The target is a DUF211 domain-containing protein from the TACK group of archaea, with this sequence: MSSRKPSIKRILLDVLKPREIPTIEISKKICEIDGISNVTVVVTEVDARTETLKVTIRGEDICYEKVASTLQEGGCVVRSVDEVEVGMQ

The binder is an antibody Fv, which starts as: VH: EVQLVQSGAEVKKPGSSVKVSCKASGGTFSNYRFSWVRQAPGQGLEWMGVIYPLLGSTNYAQKFQGRVTITADESTSTAYMELSSLRSEDTAVYYCARDPYLASEDLTVYWGQGTLVTVSS VL: NFMLTQPHSVSESPGKTVTISCTRSSGNIEDYYVQWYQQRPGSAPTTVIYDNSERASGVPDRFSGSIDSSSNSASLTISGLKTEDEADYYCQSHEFFNNPNVFGGGTKLTVL

Co-folded model of the target and the binder:
């Protein structure tokens, strides 16, 4: 049997999003990443060119690097990782 | 006060590379994103790609993937576009454009004056 | 990937009104933003309309932009046509990932 290892079950991100990417579309795109089952997005602040989001990502063995790279391809800034839930697989 | 000043015209041989610069003034450089757009003689505008200087990330039109490299230097407020393996059909005027990204003022896209690149034997 | 389709040319007399269409091939036009650019011969493009309907600084009121969800299109309307409006006009919109920006083919406006 392989050794058990920690896996990320949930992440809460503080994200600054350019306005031209719809919140719904970025949520769907993140949800398509392997290991992700749910994405919840709350818009906390709206500016002329950006929106501030709290992005909650749930799943099994979430790959943060893939989430971050997907966001960055759209011009989104991950300002902080506010919460992380880690469990044993 | 917003100005995008591009490097001068170039004549290149097929198979070579060209690197065009775009120096931006007005505002904080990393608050913007920079696109490169080209226009062949008598043709329309064709988007090539974009850079987000704050992130260093880029996105390229699929047609140019593998041949175009867009970079930025915040210390000089300059964006660059390099196109490799040049062919005669790459003869065009190349424009840079500055798009609002994180800036909350002046939502206008500003354009550089254009750089003619001629690819001939 | 999506396309923006514009008529190749339009013409109209001074003082009249012209509308230039820009039809999006996939994705709902109301989910994105449309810009319009004017380009006179030998010059760089300049912004006329941003964010579907907002005029750029210095652009006269006779230029207006709109979108129509039912036809999945944007329109640039120029009323009170003047000879200096003779130019090429490009619409532009975006996608959220992979090739985020696309230009229409351009429309040559002739003022007779």
């Amino acid at each position: 049997m392989s050794s058990r290892k920690p896996s990320i079950k949930r992440i809460l991100l503080d994200v600054l999003k350019p306005r031209e990417i719809p919140t719904i579309e970025i949520s769907k795109k993140i949800c398509e990443i392997d290991g992700i089952s749910n994405v919840t997005v709350v818009v906390t602040e709206v500016d002329a060119r950006t929106e501030t989001l709290k992005v909650t990502i749930r799943g099994e063995d979430i790959c943060y690097e893939k989430v971050a790279s997907t966001l960055q391809e759209g011009g989104c800034v991950v300002r902080s990782v506010d919460e992380v839930e880690v469990g044993m697989q | 006060e917003v100005q995008l000043v591009q490097s001068g015209a170039e004549v290149k041989k097929p198979g070579s590379s060209v690197k065009v610069s775009c120096k931006a003034s007005g505002g904080t450089f990393s608050n913007y994103r920079f696109s490169w757009v080209r226009q062949a003689p008598g043709q329309g505008l064709e988007w090539m790609g974009v850079i987000y200087p704050l992130l260093g990330s880029t996105n390229y039109a699929q047609k140019f993937q593998g041949r175009v490299t867009i970079t930025a230097d915040e210390s000089t407020s300059t964006a660059y576009m390099e196109l490799s393996s040049l062919r005669s059909e790459d003869t065009a005027v190349y424009y840079c454009a500055r798009d609002p990204y994180l800036a909350s003022e002046d939502l206008t896209v500003y354009w550089g004056q254009g750089t003619l690149v001629t690819v001939s034997s | 990937n999506f396309m923006l389709t514009q008529p190749h040319s339009v013409s109209e007399s001074p003082g009249k009104t012209v509308t230039i269409s820009c039809t999006r091939s996939s994705g709902n036009i109301e989910d994105y933003y449309v810009q319009w650019y004017q380009q006179r011969p030998g010059s760089a493009p300049t912004t006329v309309i941003y964010d579907n309907s907002e005029r750029a600084s210095g652009v006269p009121d006779r230029f207006s932009g709109s979108i129509d969800s039912s036809s999945n299109s944007a329109s640039l309307t120029i009323s009170g046509l003047k000879t200096e409006d003779e130019a090429d006009y490009y619409c532009q919109s975006h996608e959220f990932f992979n090739n985020p920006n696309v230009f229409g083919g351009g429309t040559k406006l002739t003022v007779l």

The site on the target includes the strand and loop from L16 to P22, the nearby R49, helical residues E25, I26 and K29, and a helix end and its continuation from T70 to V77. Binder residues are marked heavy or light, and numbering is sequential along each chain. All structures and binding outcomes here are computed, and none is measured. Each candidate is compared with the parent, the best design so far.

Q: What does heavy P100->L do in CDR-H3?

A: Predicted affinity decreases sharply. The proline rests against target R49, while the leucine candidate cannot be placed reliably. Proline's rigidity may help shape the loop.

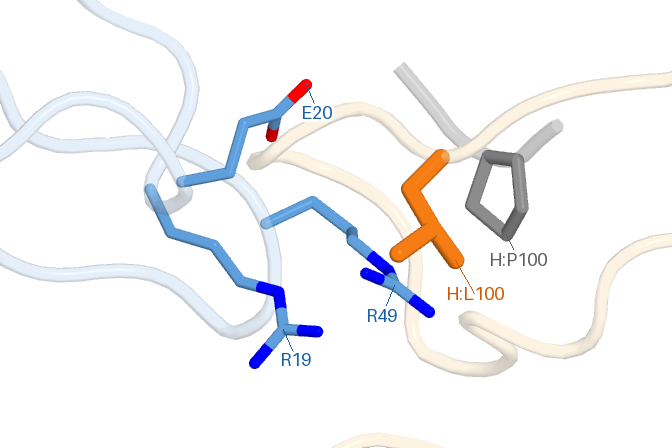
Heavy P100->L is overlaid on the parent's pose near target R19, E20 and R49, with the old side chain gray, the new one orange and target residues blue. Dashes in these pictures mark polar contacts in a single prediction; some don't hold up in repeat predictions, and the text doesn't count them.

Q: And next door, heavy Y101->R?

A: It ranks far lower. The tyrosine lies against target P18 and G75 and hydrogen-bonds to the G75 backbone. Arginine yields no dependable complex, suggesting that this patch suits a flat ring better than a flexible, charged chain.

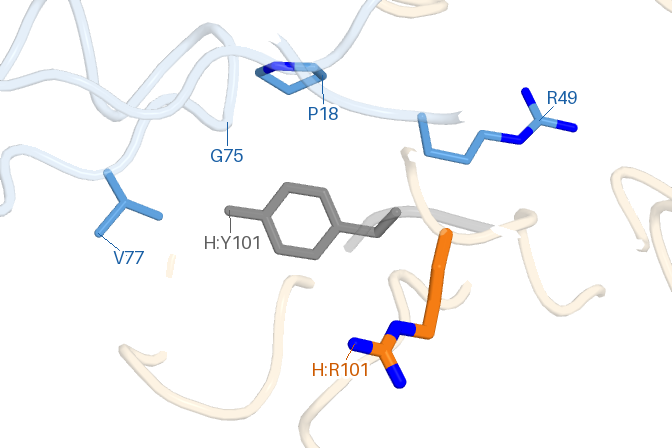
Heavy Y101->R is overlaid on the parent's pose near target P18 and G75.

Q: How does light F96->M fare in CDR-L3?

A: It ranks about level with the parent and is not kept. Methionine touches target I21 and E25 just as phenylalanine does, so the ring seems dispensable.

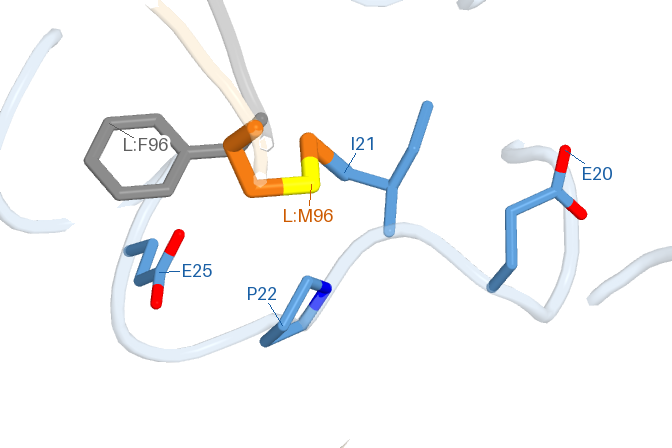
Light F96->M is shown with target I21 and E25.

Q: What follows from heavy R33->Y in CDR-H1?

A: The substitution is expected to reduce affinity greatly. Arginine forms a salt bridge with target E20 that neutral tyrosine cannot make, which may be why no convincing binding mode emerges.

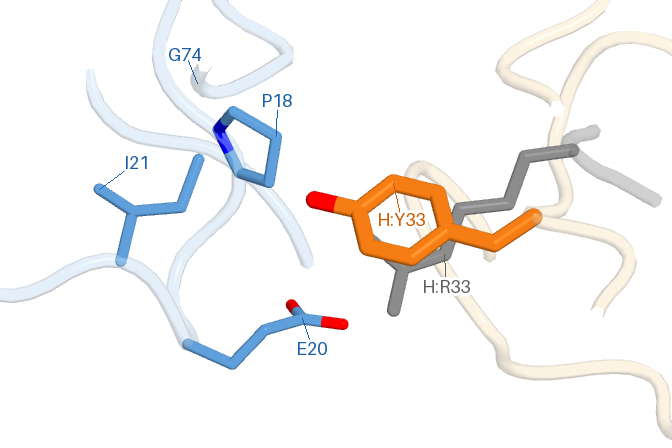
Heavy R33->Y is shown with target P18, E20 and I21.

Q: Suppose we combine heavy S57->Q in CDR-H2, heavy L107->E in CDR-H3 and light F97->D in CDR-L3?

A: The candidate scores far below the parent, and its placement is uncertain. In the parent, the serine hydrogen-bonds to the target's Q72 backbone, the leucine meets R49, and the phenylalanine lies against K29, T70 and G74. Trading hydrophobic groups for charges could be costly, but no single substitution can be blamed.

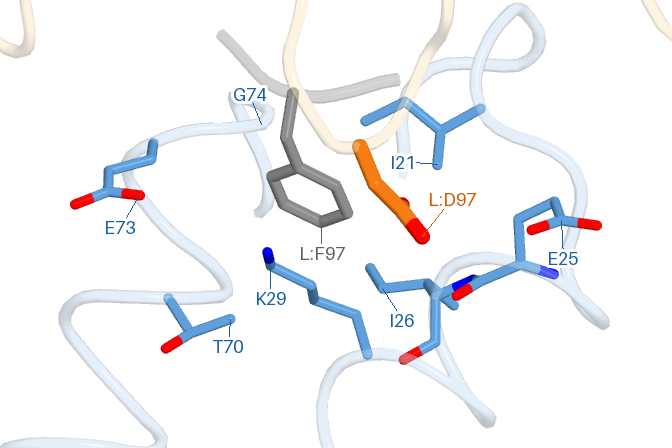
Light F97->D is overlaid on the parent's pose near target K29, T70 and G74.

Q: What about light F96->T?

A: Predicted affinity increases, and this candidate becomes the parent. Threonine keeps the packing against target I21 and E25 and adds hydrogen bonds to E25 from both backbone and side chain. Since methionine makes little difference, the gain plausibly comes from giving the carboxylate a polar partner.

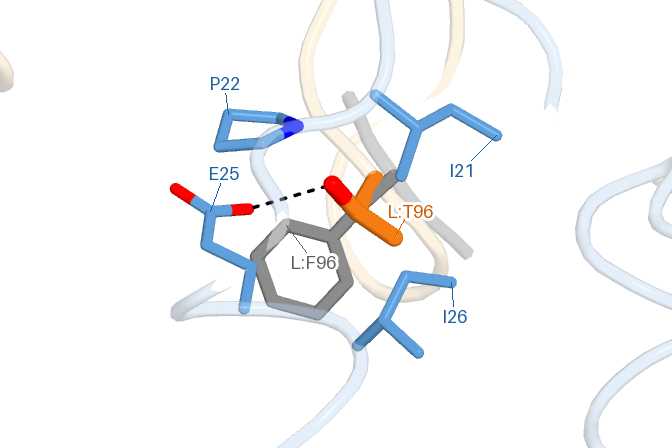
Light F96->T is shown with target I21, P22 and E25.

Q: Where does light F97->V rank?

A: Far lower. In this parent the ring reaches target I26, K29 and G74, whereas valine leaves the complex poorly defined. It is hydrophobic too, but probably too short to span these helical residues.

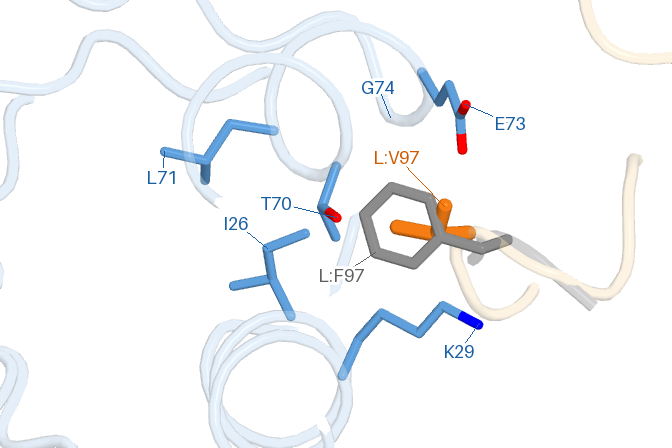
Light F97->V is shown with target I26, K29 and G74.

Q: Staying in CDR-L3, what does light H94->Y do?

A: It is expected to enhance affinity and is carried forward. Histidine touches target E20, while tyrosine lies across I21, P22 and E25, where its larger ring may cover more nonpolar surface. Elsewhere, light F97 gains contact with target T70, and heavy R33 packs against target E20 but also nears the like-charged R49.

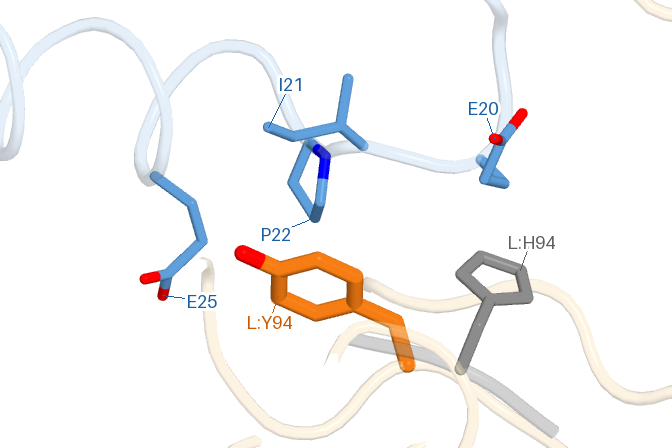
Light H94->Y is shown with target E20, I21, P22 and E25.

Q: How does light F97->W compare?

A: Predicted affinity is essentially unchanged, so the parent stays. Both rings contact target I21, I26, K29, T70, E73 and G74. Tryptophan adds a hydrogen bond to E73 and, through its backbone, to E25. Meanwhile heavy R33 stops packing against target E20, perhaps offsetting the gain.

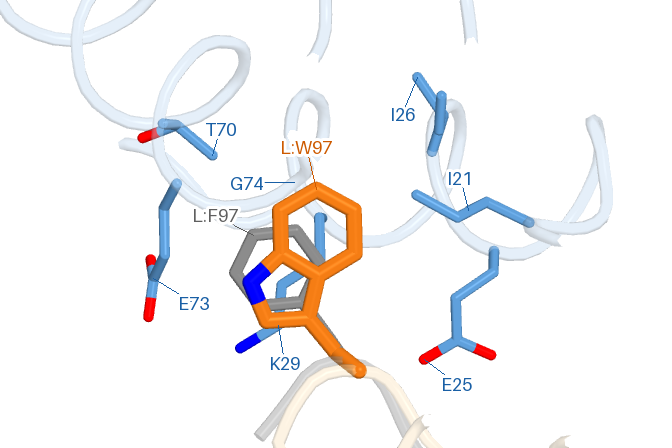
Light F97->W is shown with target E25, I26, K29 and E73.

Q: What happens with heavy L107->N?

A: It scores about the same and is set aside. Packing against target R49 gives way to a hydrogen bond, and heavy R33 no longer sits close to that arginine. Either way of meeting R49 appears acceptable.

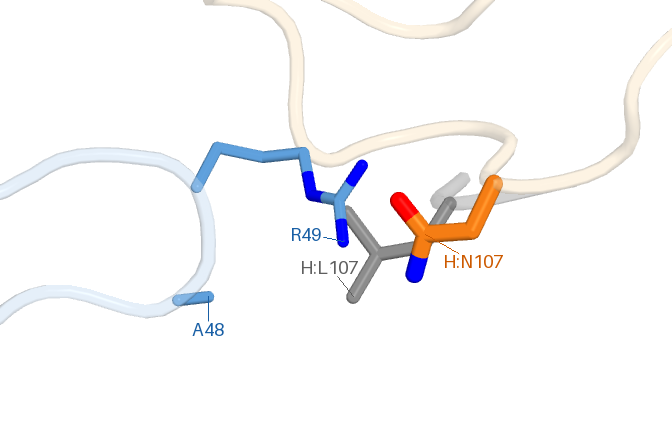
Heavy L107->N is shown with target A48 and R49.

Q: And light Y94->S?

A: Predicted affinity decreases steeply. Tyrosine covers target I21, P22 and E25, but serine gives no trustworthy arrangement. As histidine also supports a defined complex, a ring seems to matter more than a hydroxyl.

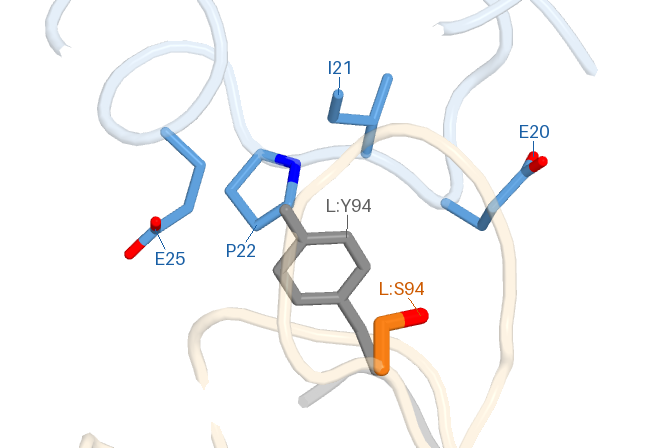
Light Y94->S is overlaid on the parent's pose near target I21, P22 and E25.

Q: What should we expect of light F97->Q?

A: It ranks far below the parent, with no settled binding geometry. A flexible amide is probably a poor replacement for a ring seated against target I21, I26 and the neighboring helical surface.

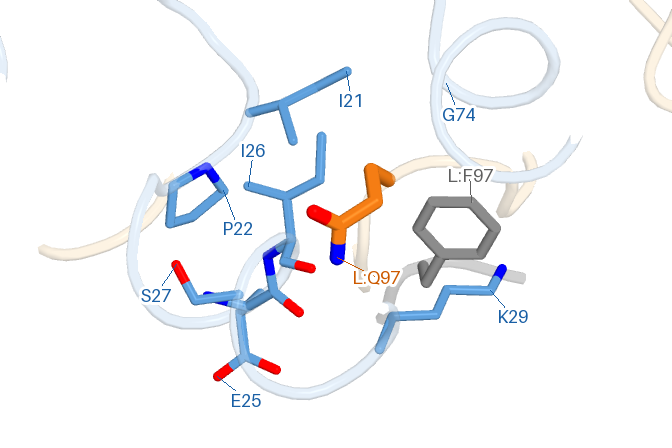
Light F97->Q is shown with target I21, I26 and K29.

Q: How does light F97->Y fare?

A: This is expected to reduce affinity substantially. Tyrosine occupies much the same patch, but loses target I21, gains E25 and trades packing against T70 for a hydrogen bond to its backbone. Light Y94 also loses target I21, P22 and E25. Since the larger tryptophan fits, the likely trouble is that accommodating the hydroxyl shifts the loop.

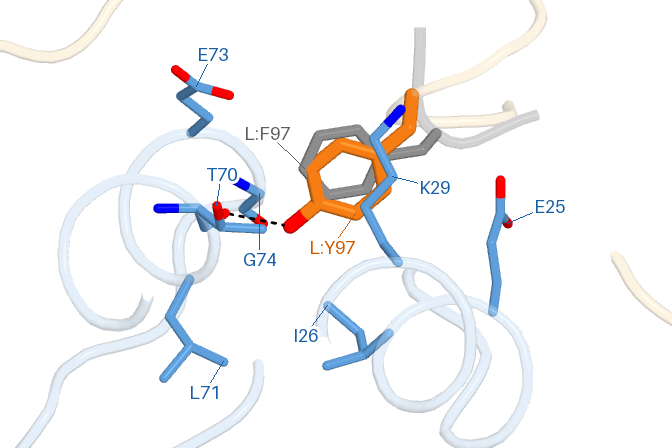
Light F97->Y is shown with target E25, I26, K29 and T70.

Q: Turning to CDR-L2, what does light D51->W do?

A: It scores far below the parent. Salt bridges to target R19 and R49 are replaced by packing against A48 and R49, and light Y94 moves from target I21, P22 and E25 to E20. Bulk apparently cannot replace a negative charge beside these arginines.

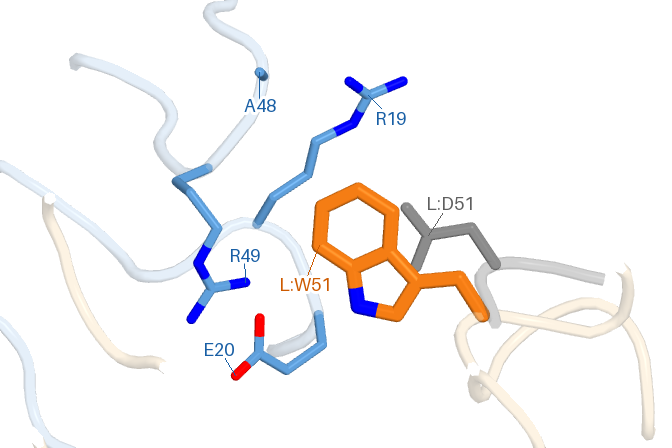
Light D51->W is shown with target R19, A48 and R49.

Q: What comes of heavy Y52->D in CDR-H2?

A: Predicted affinity decreases greatly, and the binder finds no clear position. Tyrosine lies over target G74 and G75, whose lack of side chains lets a ring approach the backbone. A short carboxylate probably covers that surface poorly.

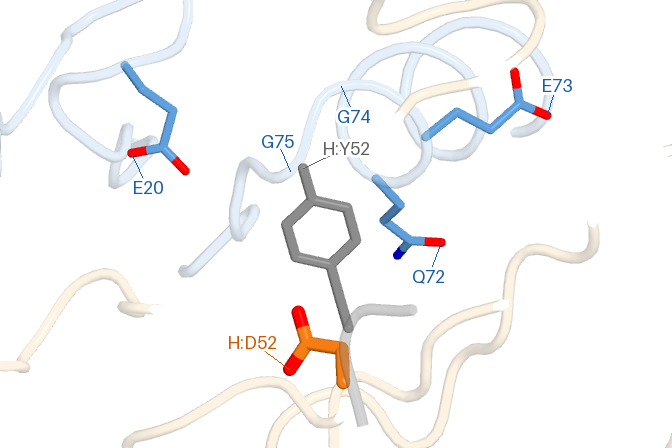
Heavy Y52->D is shown with target E73, G74 and G75.

Q: Suppose we combine heavy L107->N with light E95->G and light F97->W in CDR-L3?

A: The candidate ranks higher, and all three substitutions are kept. Light E95 has no lasting target contact, whereas the glycine makes a backbone-to-backbone hydrogen bond with target E20. The asparagine packs against target R49, as leucine does. The tryptophan retains target I26, K29, T70 and E73, gaining E25 and giving up I21 and G74.

Elsewhere, heavy L102 gains target L16, P18 and T50, and heavy R33 is no longer near target R49, while light Y32 loses target P22 and light Y94 loses target I21. The asparagine and tryptophan are each neutral alone, so glycine may help by freeing the backbone or removing a charge near target E20. It is never tested alone, however, and the credit belongs to the combination.

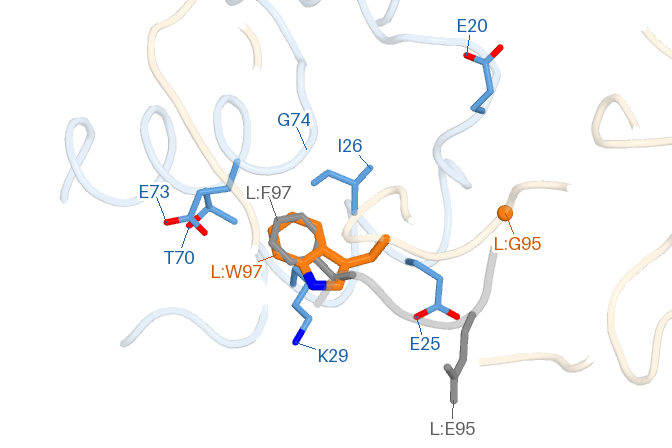
Light F97->W and light E95->G are shown with target E20, E25, K29 and E73.

This last candidate is the best overall, ranking far above the start with a confidently predicted interface. It carries heavy L107->N and light H94->Y, E95->G, F96->T and F97->W: VH: EVQLVQSGAEVKKPGSSVKVSCKASGGTFSNYRFSWVRQAPGQGLEWMGVIYPLLGSTNYAQKFQGRVTITADESTSTAYMELSSLRSEDTAVYYCARDPYLASEDNTVYWGQGTLVTVSS VL: NFMLTQPHSVSESPGKTVTISCTRSSGNIEDYYVQWYQQRPGSAPTTVIYDNSERASGVPDRFSGSIDSSSNSASLTISGLKTEDEADYYCQSYGTWNNPNVFGGGTKLTVL

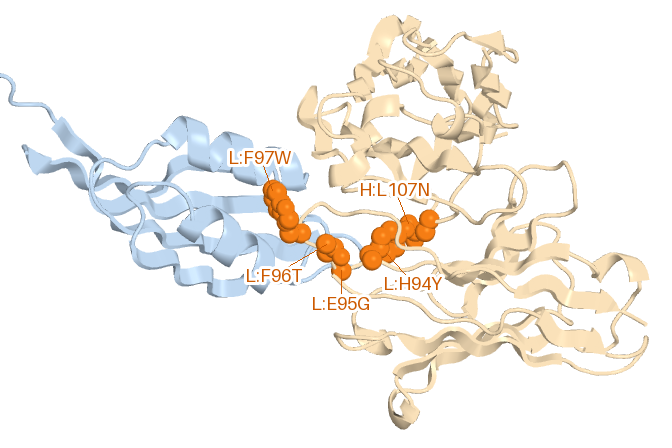
The whole final complex has the target in pale blue, the binder in pale orange and the side chains that differ from the start as orange spheres.

So what does this target want? On the heavy chain, the predictions favor rings at Y52 and Y101 over the target's G74, G75 and P18, with heavy P100 beside target R49. They also favor keeping the charges of light D51, which pairs with target R49, and heavy R33, although its early salt bridge to target E20 is absent from the final model. Heavy position 107 accepts leucine or asparagine.

In light CDR-L3, the predictions favor tyrosine at 94, threonine at 96 (though its contacts with target E25 do not persist in the final model), and phenylalanine or tryptophan at 97 against the target's helices. Glycine at 95 is favored in the combination tested. They argue against shrinking the contact rings, replacing them with charges, giving up heavy P100 or the charged partners, and putting valine, glutamine or even tyrosine at light 97.